User: The target is a zinc ribbon domain-containing protein from Paenibacillus thiaminolyticus.

Target sequence: MDKMKLGLNQVKDKAQQTVEVTRISAQIAGKKKDKTAQLTLLGEMVHEAHVKQELTEQMHHIESLSQAIQRLEGEIAALEKQLRKAKGEKICACGAVITQESRFCNHCGQAMPLEPTEIIPASRSRRDDPVLVVNCPQCGALLNGDLENCVLCGGPVK

Starting minibinder: QNFYDRLASALSLEEAREALRDLEAAEGSPYRTYKAMERLGRRASEASEDGRRYYRAIHELFFGGSANGYRAARFMRRALRRELRRREAAQ

Model: Binding has not been measured; every structure and outcome here is a computed prediction.

User: Binder loop residue S29 hydrogen-bonds to target E44. Does S29Y tend to improve or spoil predicted binding?

Model: It tends to improve it, so S29Y enters the working design. Y29 packs against E44, while binder F63 loses contact with target M45. The broad ring may offer more than serine's hydrogen bond did.

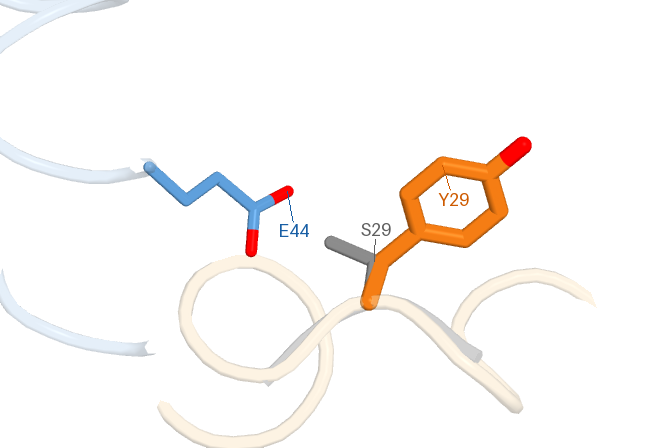
S29Y beside target E44, with the old binder overlaid on the new pose: old side chain gray, new orange, target residues blue. Only one of the repeated predictions is pictured each time, with dashes for its possible hydrogen bonds; the discussion ignores those that don't recur across predictions.

User: Binder loop residue S66 makes a backbone hydrogen bond with target Q38. What happens to modelled binding with S66N?

Model: It probably deteriorates, and S66 stays. N66 keeps that bond and rests against target D34, but binder Y34 leaves target H61. The larger side chain may nudge the binder out of position.

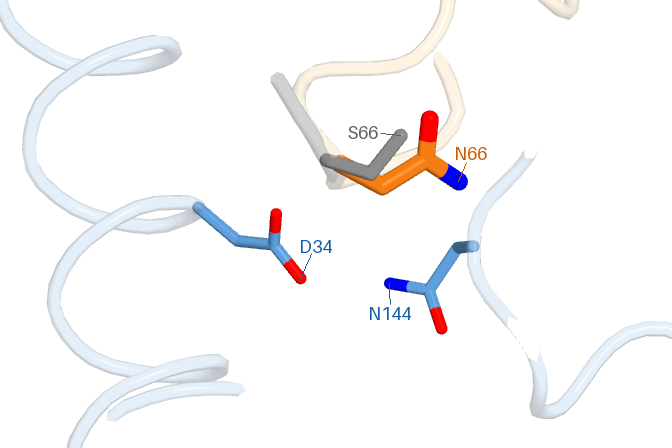
S66N with target D34 and N144.

User: P30, in binder helix 3, sits against target T40 and L41. Evaluate P30L: better, worse or equivalent in the predictions?

Model: A far worse predicted binder, so the swap is dropped. The mutant has no reliable placement on the target. Proline's compact, rigid ring may both start the helix and fit where leucine cannot.

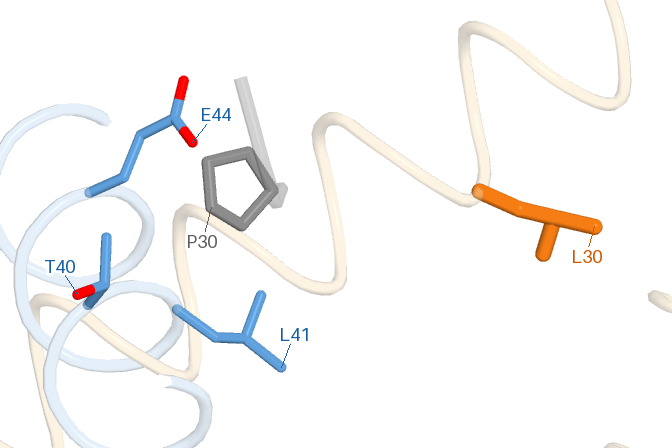
P30L overlaid on the earlier pose, with target T40, L41 and E44.

User: F63, in binder helix 4, packs against target L41, H61 and L65. Classify F63L's effect on predicted affinity: enhancing, neutral or detrimental?

Model: Strongly detrimental in the model, and F63 remains. No convincing complex forms. Leucine is also hydrophobic, but probably lacks the reach and flat face to cover this patch.

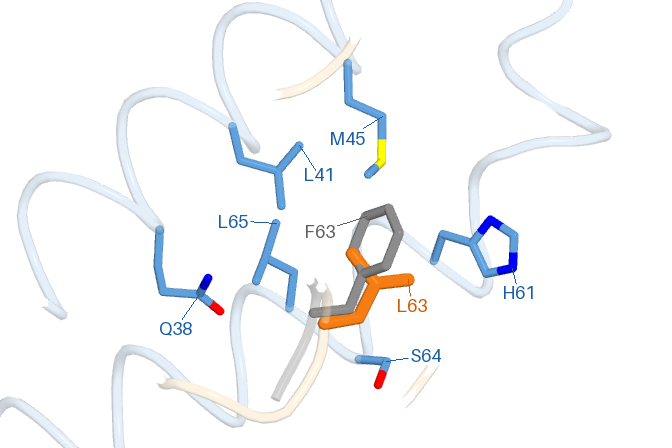
F63L among target L41, M45, H61 and L65.

User: Binder K35 forms a salt bridge with target E48, near the like-charged K52. Binder R53 grazes target L152, and S66 has its backbone bond to Q38. Rate K35N/R53Y/S66L for predicted binding.

Model: Very harmful, most likely, and none is kept. The predicted placement becomes uncertain. Asparagine cannot form the salt bridge, which may matter, but the swaps cannot be judged separately.

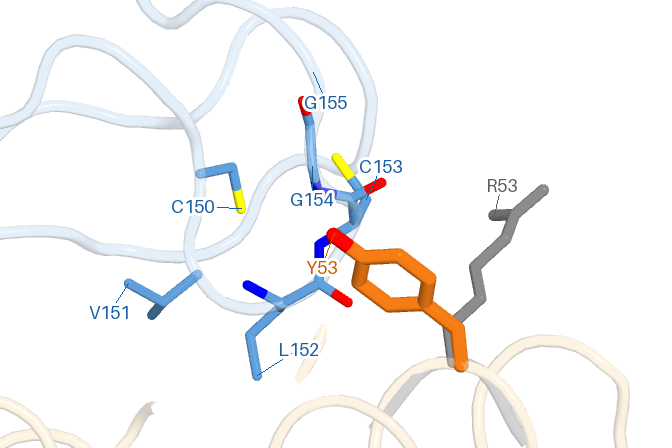
R53Y overlaid on the earlier pose, near target V151, L152 and C153.

User: Binder R6 hydrogen-bonds to target C139's backbone, Y54 lies against target L152, and G65's backbone bonds to target Q38. True or false: R6V/Y54N/G65N would cost predicted binding.

Model: True, much is lost in the model, so the mutant is discarded. It finds no dependable binding position. Losing arginine's bond, tyrosine's packing or glycine's backbone freedom could each contribute.

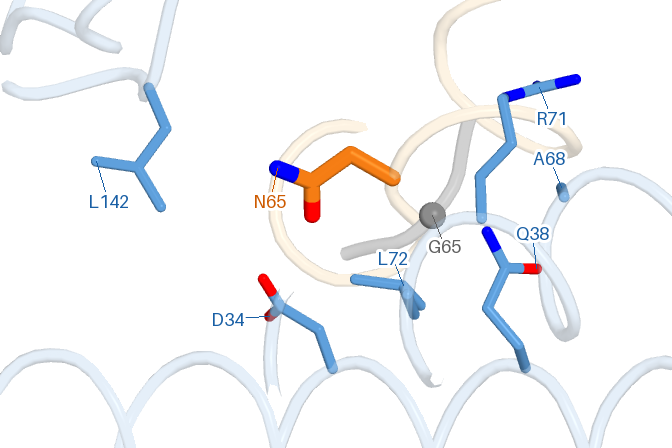
G65N with target D34, Q38 and R71.

User: Binder loop residue A67 makes a backbone hydrogen bond with target D34, R6 bonds to C139, and R53 skims L152. Does R6V/R53Q/A67L tend to improve or spoil predicted binding?

Model: It tends to spoil it badly, and the working design stands. Again the modelled arrangement is unreliable. R6V is shared with the previous mutant, but neither isolates it.

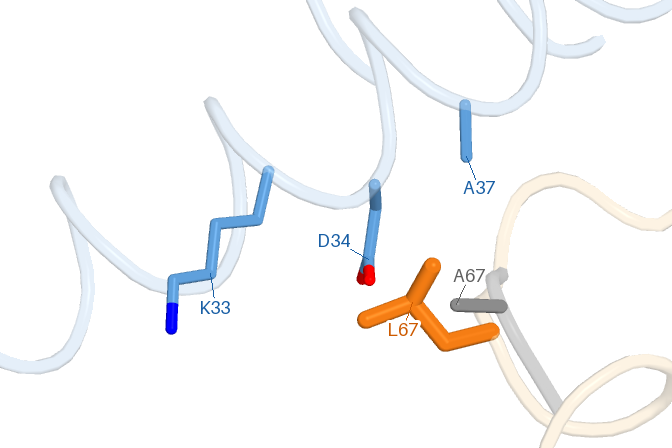
A67L beside target K33, D34 and A37.

User: What happens to modelled binding when binder A67, with its backbone bond to target D34, takes the swap A67R?

Model: It probably improves, and A67R joins S29Y. R67 forms a salt bridge with D34 and lies along target K33, D34 and A37. These gains apparently outweigh K33's nearby positive charge and the loss of binder S66's bond to Q38 and Y70's packing on A37.

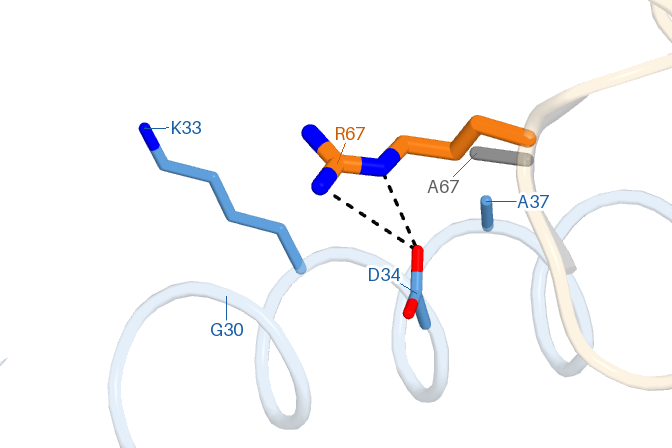
A67R with target G30, K33, D34 and A37.

User: Starting from binder R67's salt bridge and packing, evaluate R67S: better, worse or equivalent in the predictions?

Model: A worse predicted binder, so arginine stays. Serine only brushes target D34 and A37, and the binder shifts: its F3 and N68 meet target C153 and L142, while L61 leaves V151. Serine presumably lacks the length and charge to hold this spot.

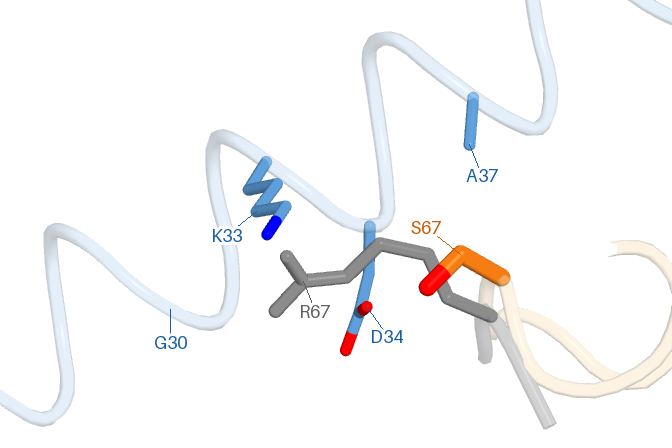
R67S with target K33, D34 and A37.

User: F3, in binder helix 1, rests on target V151. Classify F3P's effect on predicted affinity.

Model: Neutral in the model, and F3 is retained. P3 packs against target C139 instead. Binder Y34 gains a hydrogen bond to target H61, while binder L61 loses V151. The ring at position 3 seems dispensable.

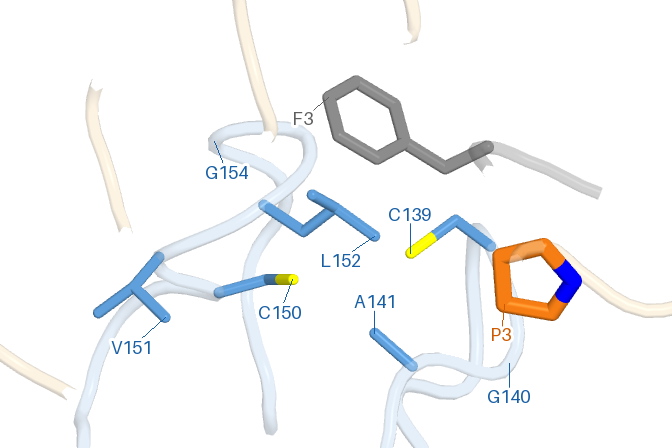
F3P near target C139 and V151.

User: Binder F3 contacts target V151, F63 covers target L41, H61 and L65, and N68, in helix 5, meets target L152. Rate F3Y/F63L/N68L for predicted binding.

Model: Very harmful, most likely, so it is set aside. Y3 hardly reaches target G154, L68 packs on L142, and L63 loses L41. Binder P30 gains packing on E44, and S66 regains its Q38 bond. F63L is the main suspect, having done similar harm alone.

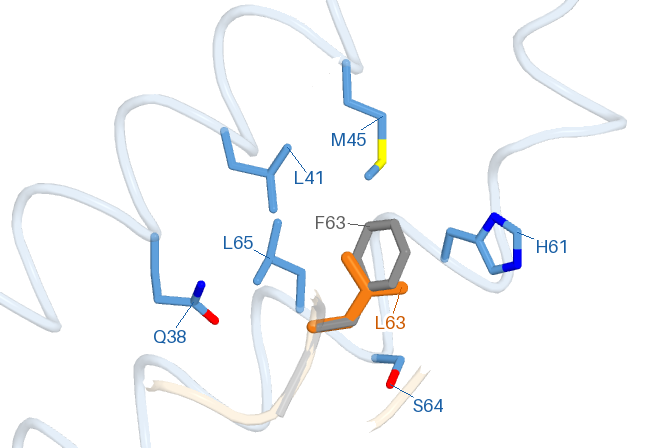
F63L with target L41, H61 and L65.

User: Binder Y54 now just grazes target V151, A57 packs against it, and S66 lightly touches target D34 and Q38. True or false: Y54A/A57N/S66Q would cost predicted binding.

Model: True, the predicted loss is large, and nothing carries forward. N57 packs against target V151 and L152 and hydrogen-bonds to L152's backbone, while A54 and Q66 make only glancing contact. Binder F3 gains C139 and C153, and R32 pairs with E44. These contacts don't explain the decline.

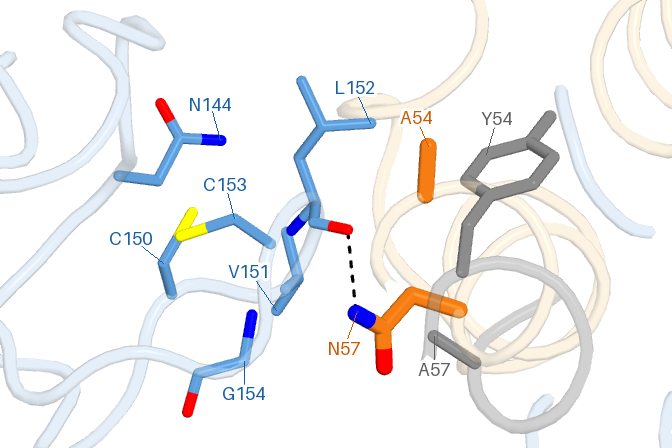
A57N/Y54A near target V151, L152 and C153.

User: Binder R67 pairs with target D34 and lies along K33 and A37. Does R67H tend to improve or spoil predicted binding?

Model: It tends to spoil it, so R67 remains. H67 packs against K33 and hydrogen-bonds to D34, and binder S66 recovers its Q38 bond. Mostly uncharged histidine loses the salt bridge and the A37 contact, which probably matter more.

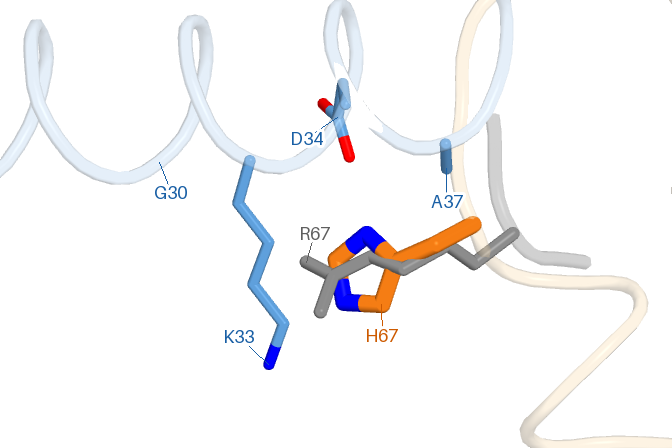
R67H with target K33, D34 and A37.

User: Binder F3 sits on target V151, F63 on the L41 patch, and R67 against D34. What happens to modelled binding with F3K/F63L/R67H?

Model: It probably deteriorates sharply, and the mutant is dropped. No trustworthy complex emerges. F63L and R67H each hurt alone, so this reveals little about F3K.

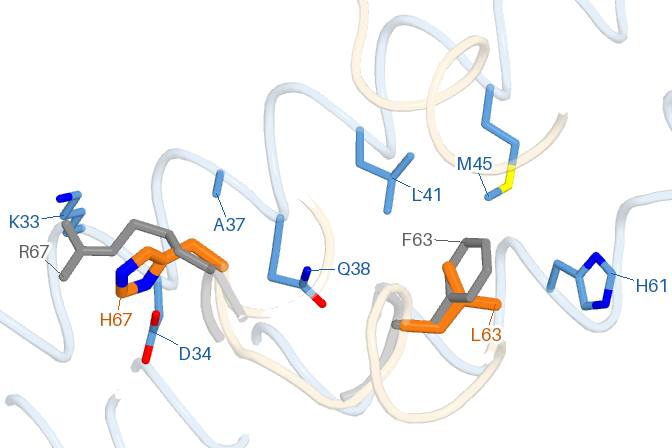
F63L/R67H with target K33, D34, L41 and H61.

User: Against binder R67's contacts with target K33, D34 and A37, evaluate R67Y: better, worse or equivalent in the predictions?

Model: A worse predicted binder, so it is not adopted. Y67 packs against K33 and D34 and makes a backbone bond with D34, while binder R32 pairs with E44. Like histidine, it misses A37 and the salt bridge, suggesting that bulk cannot replace arginine's reach and charge.

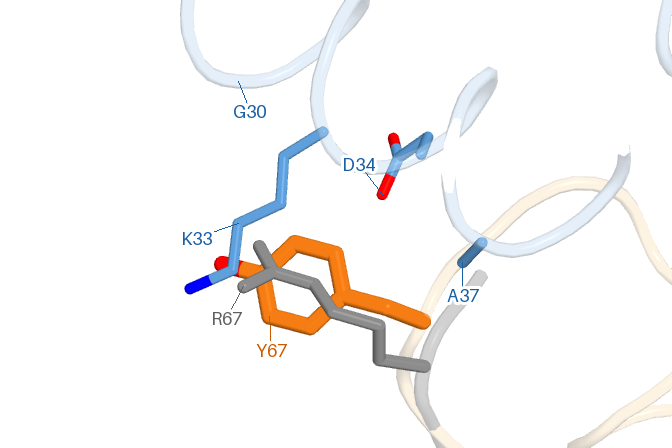
R67Y with target K33, D34 and A37.

User: With R67 in place, binder F63 still covers target L41, H61 and L65. Classify F63L's effect on predicted affinity here.

Model: Strongly detrimental in the model, so phenylalanine stays. L63 keeps H61 and L65 but loses L41. Binder K35 also loses its salt bridge to E48, though P30 gains packing on E44. The ring probably helps seat the neighboring helix too.

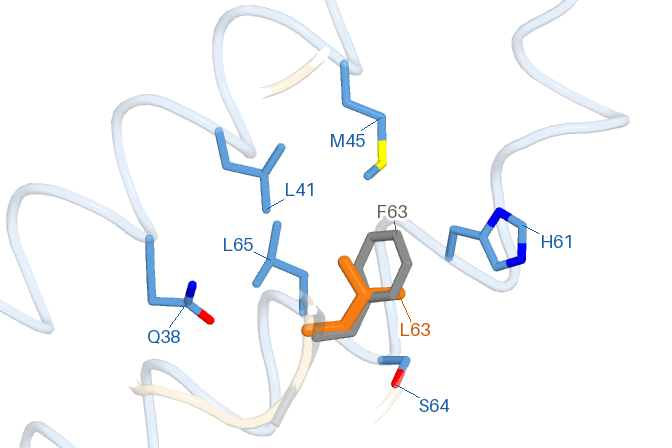
F63L beside target L41, M45, H61 and L65.

User: Binder F3 and L61 both contact target V151, and binder Y34 leans on target H61. Rate F3T/Y34R/L61V for predicted binding.

Model: Very harmful, most likely, and none is carried forward. The model cannot place this mutant with confidence. Losing hydrophobic surface may be responsible, but no single swap can be blamed.

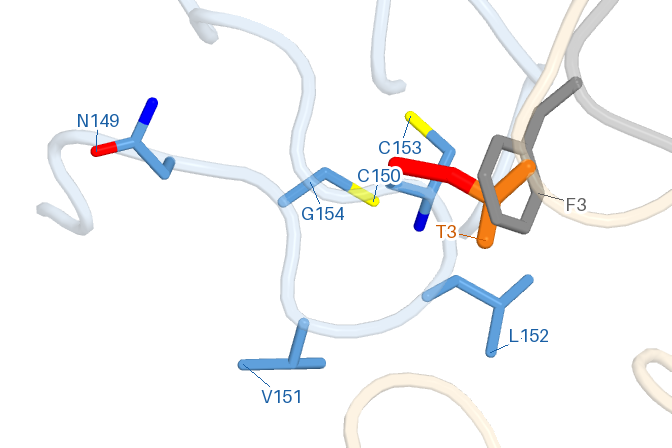
F3T near target C150, V151 and L152.

User: Binder Y31, in helix 3, packs against target L41, E44, M45 and E48, with a backbone bond to E44. In binder helix 4, H59 grazes target H61 and S64, and L61 contacts target V151. True or false: Y31W/H59Y/L61M would cost predicted binding.

Model: False; it gains predicted binding and becomes the working design. W31 keeps tyrosine's contacts, reaches target Q58 and H61, and hydrogen-bonds to E48. Y59 packs against and hydrogen-bonds to target H61 and S64, and binder R32 pairs with E44. M61 has no consistent contact. The larger rings plausibly cover the surface more fully, though no swap is isolated.

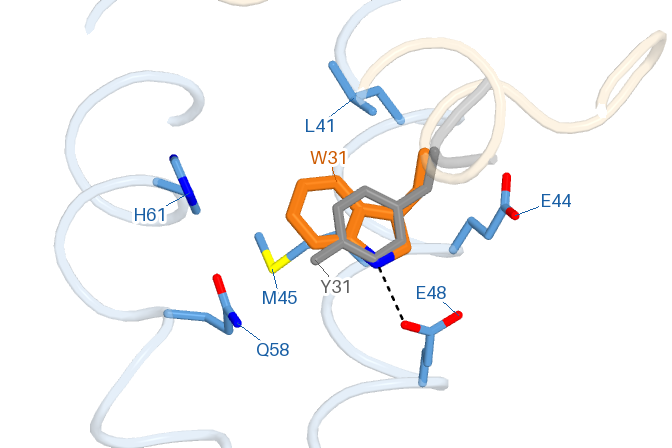
Y31W with target L41, E44, M45, E48, Q58 and H61.

User: Which design is best overall?

Model: The one carrying S29Y/Y31W/H59Y/L61M/A67R. It is predicted to bind far better than the starting minibinder, with a confidently modelled interface.

Final sequence: QNFYDRLASALSLEEAREALRDLEAAEGYPWRTYKAMERLGRRASEASEDGRRYYRAIYEMFFGGSRNGYRAARFMRRALRRELRRREAAQ

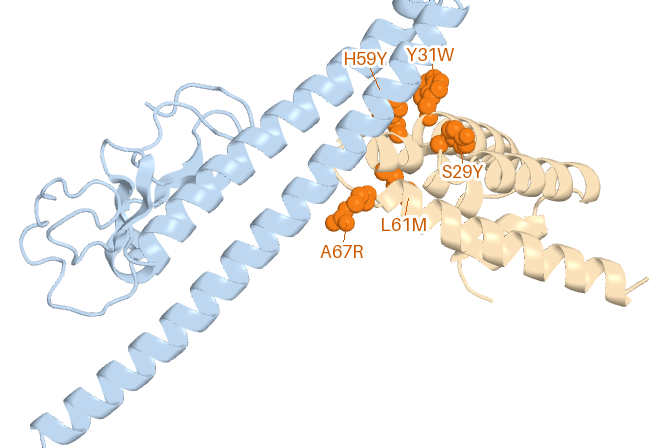
The whole final complex, with the target pale blue, the binder pale orange and side chains that differ from the start as orange spheres.

User: What does this target want from a binder?

Model: The predictions favor aromatic cover for the target's helical face. Binder F63 spans target L41, H61 and L65, compact P30 fits against T40 and L41, and Y29 rests on E44. W31 over L41 and M45 and Y59 against H61 and S64 add rings that also hydrogen-bond, though they are favored only together with L61M.

Positive side chains suit the nearby acids. Binder R67 at target D34 has the best support, while K35 at E48 and R32 at E44 are not tested alone. Backbone hydrogen bonds from binder F62 and G65 to target Q38, and from G64 to R71, complete the interface. Binder position 3 appears less important, since it tolerates proline.

The predictions favor avoiding leucine at binder positions 30 and 63, asparagine at 66, and serine, histidine or tyrosine in place of arginine at 67.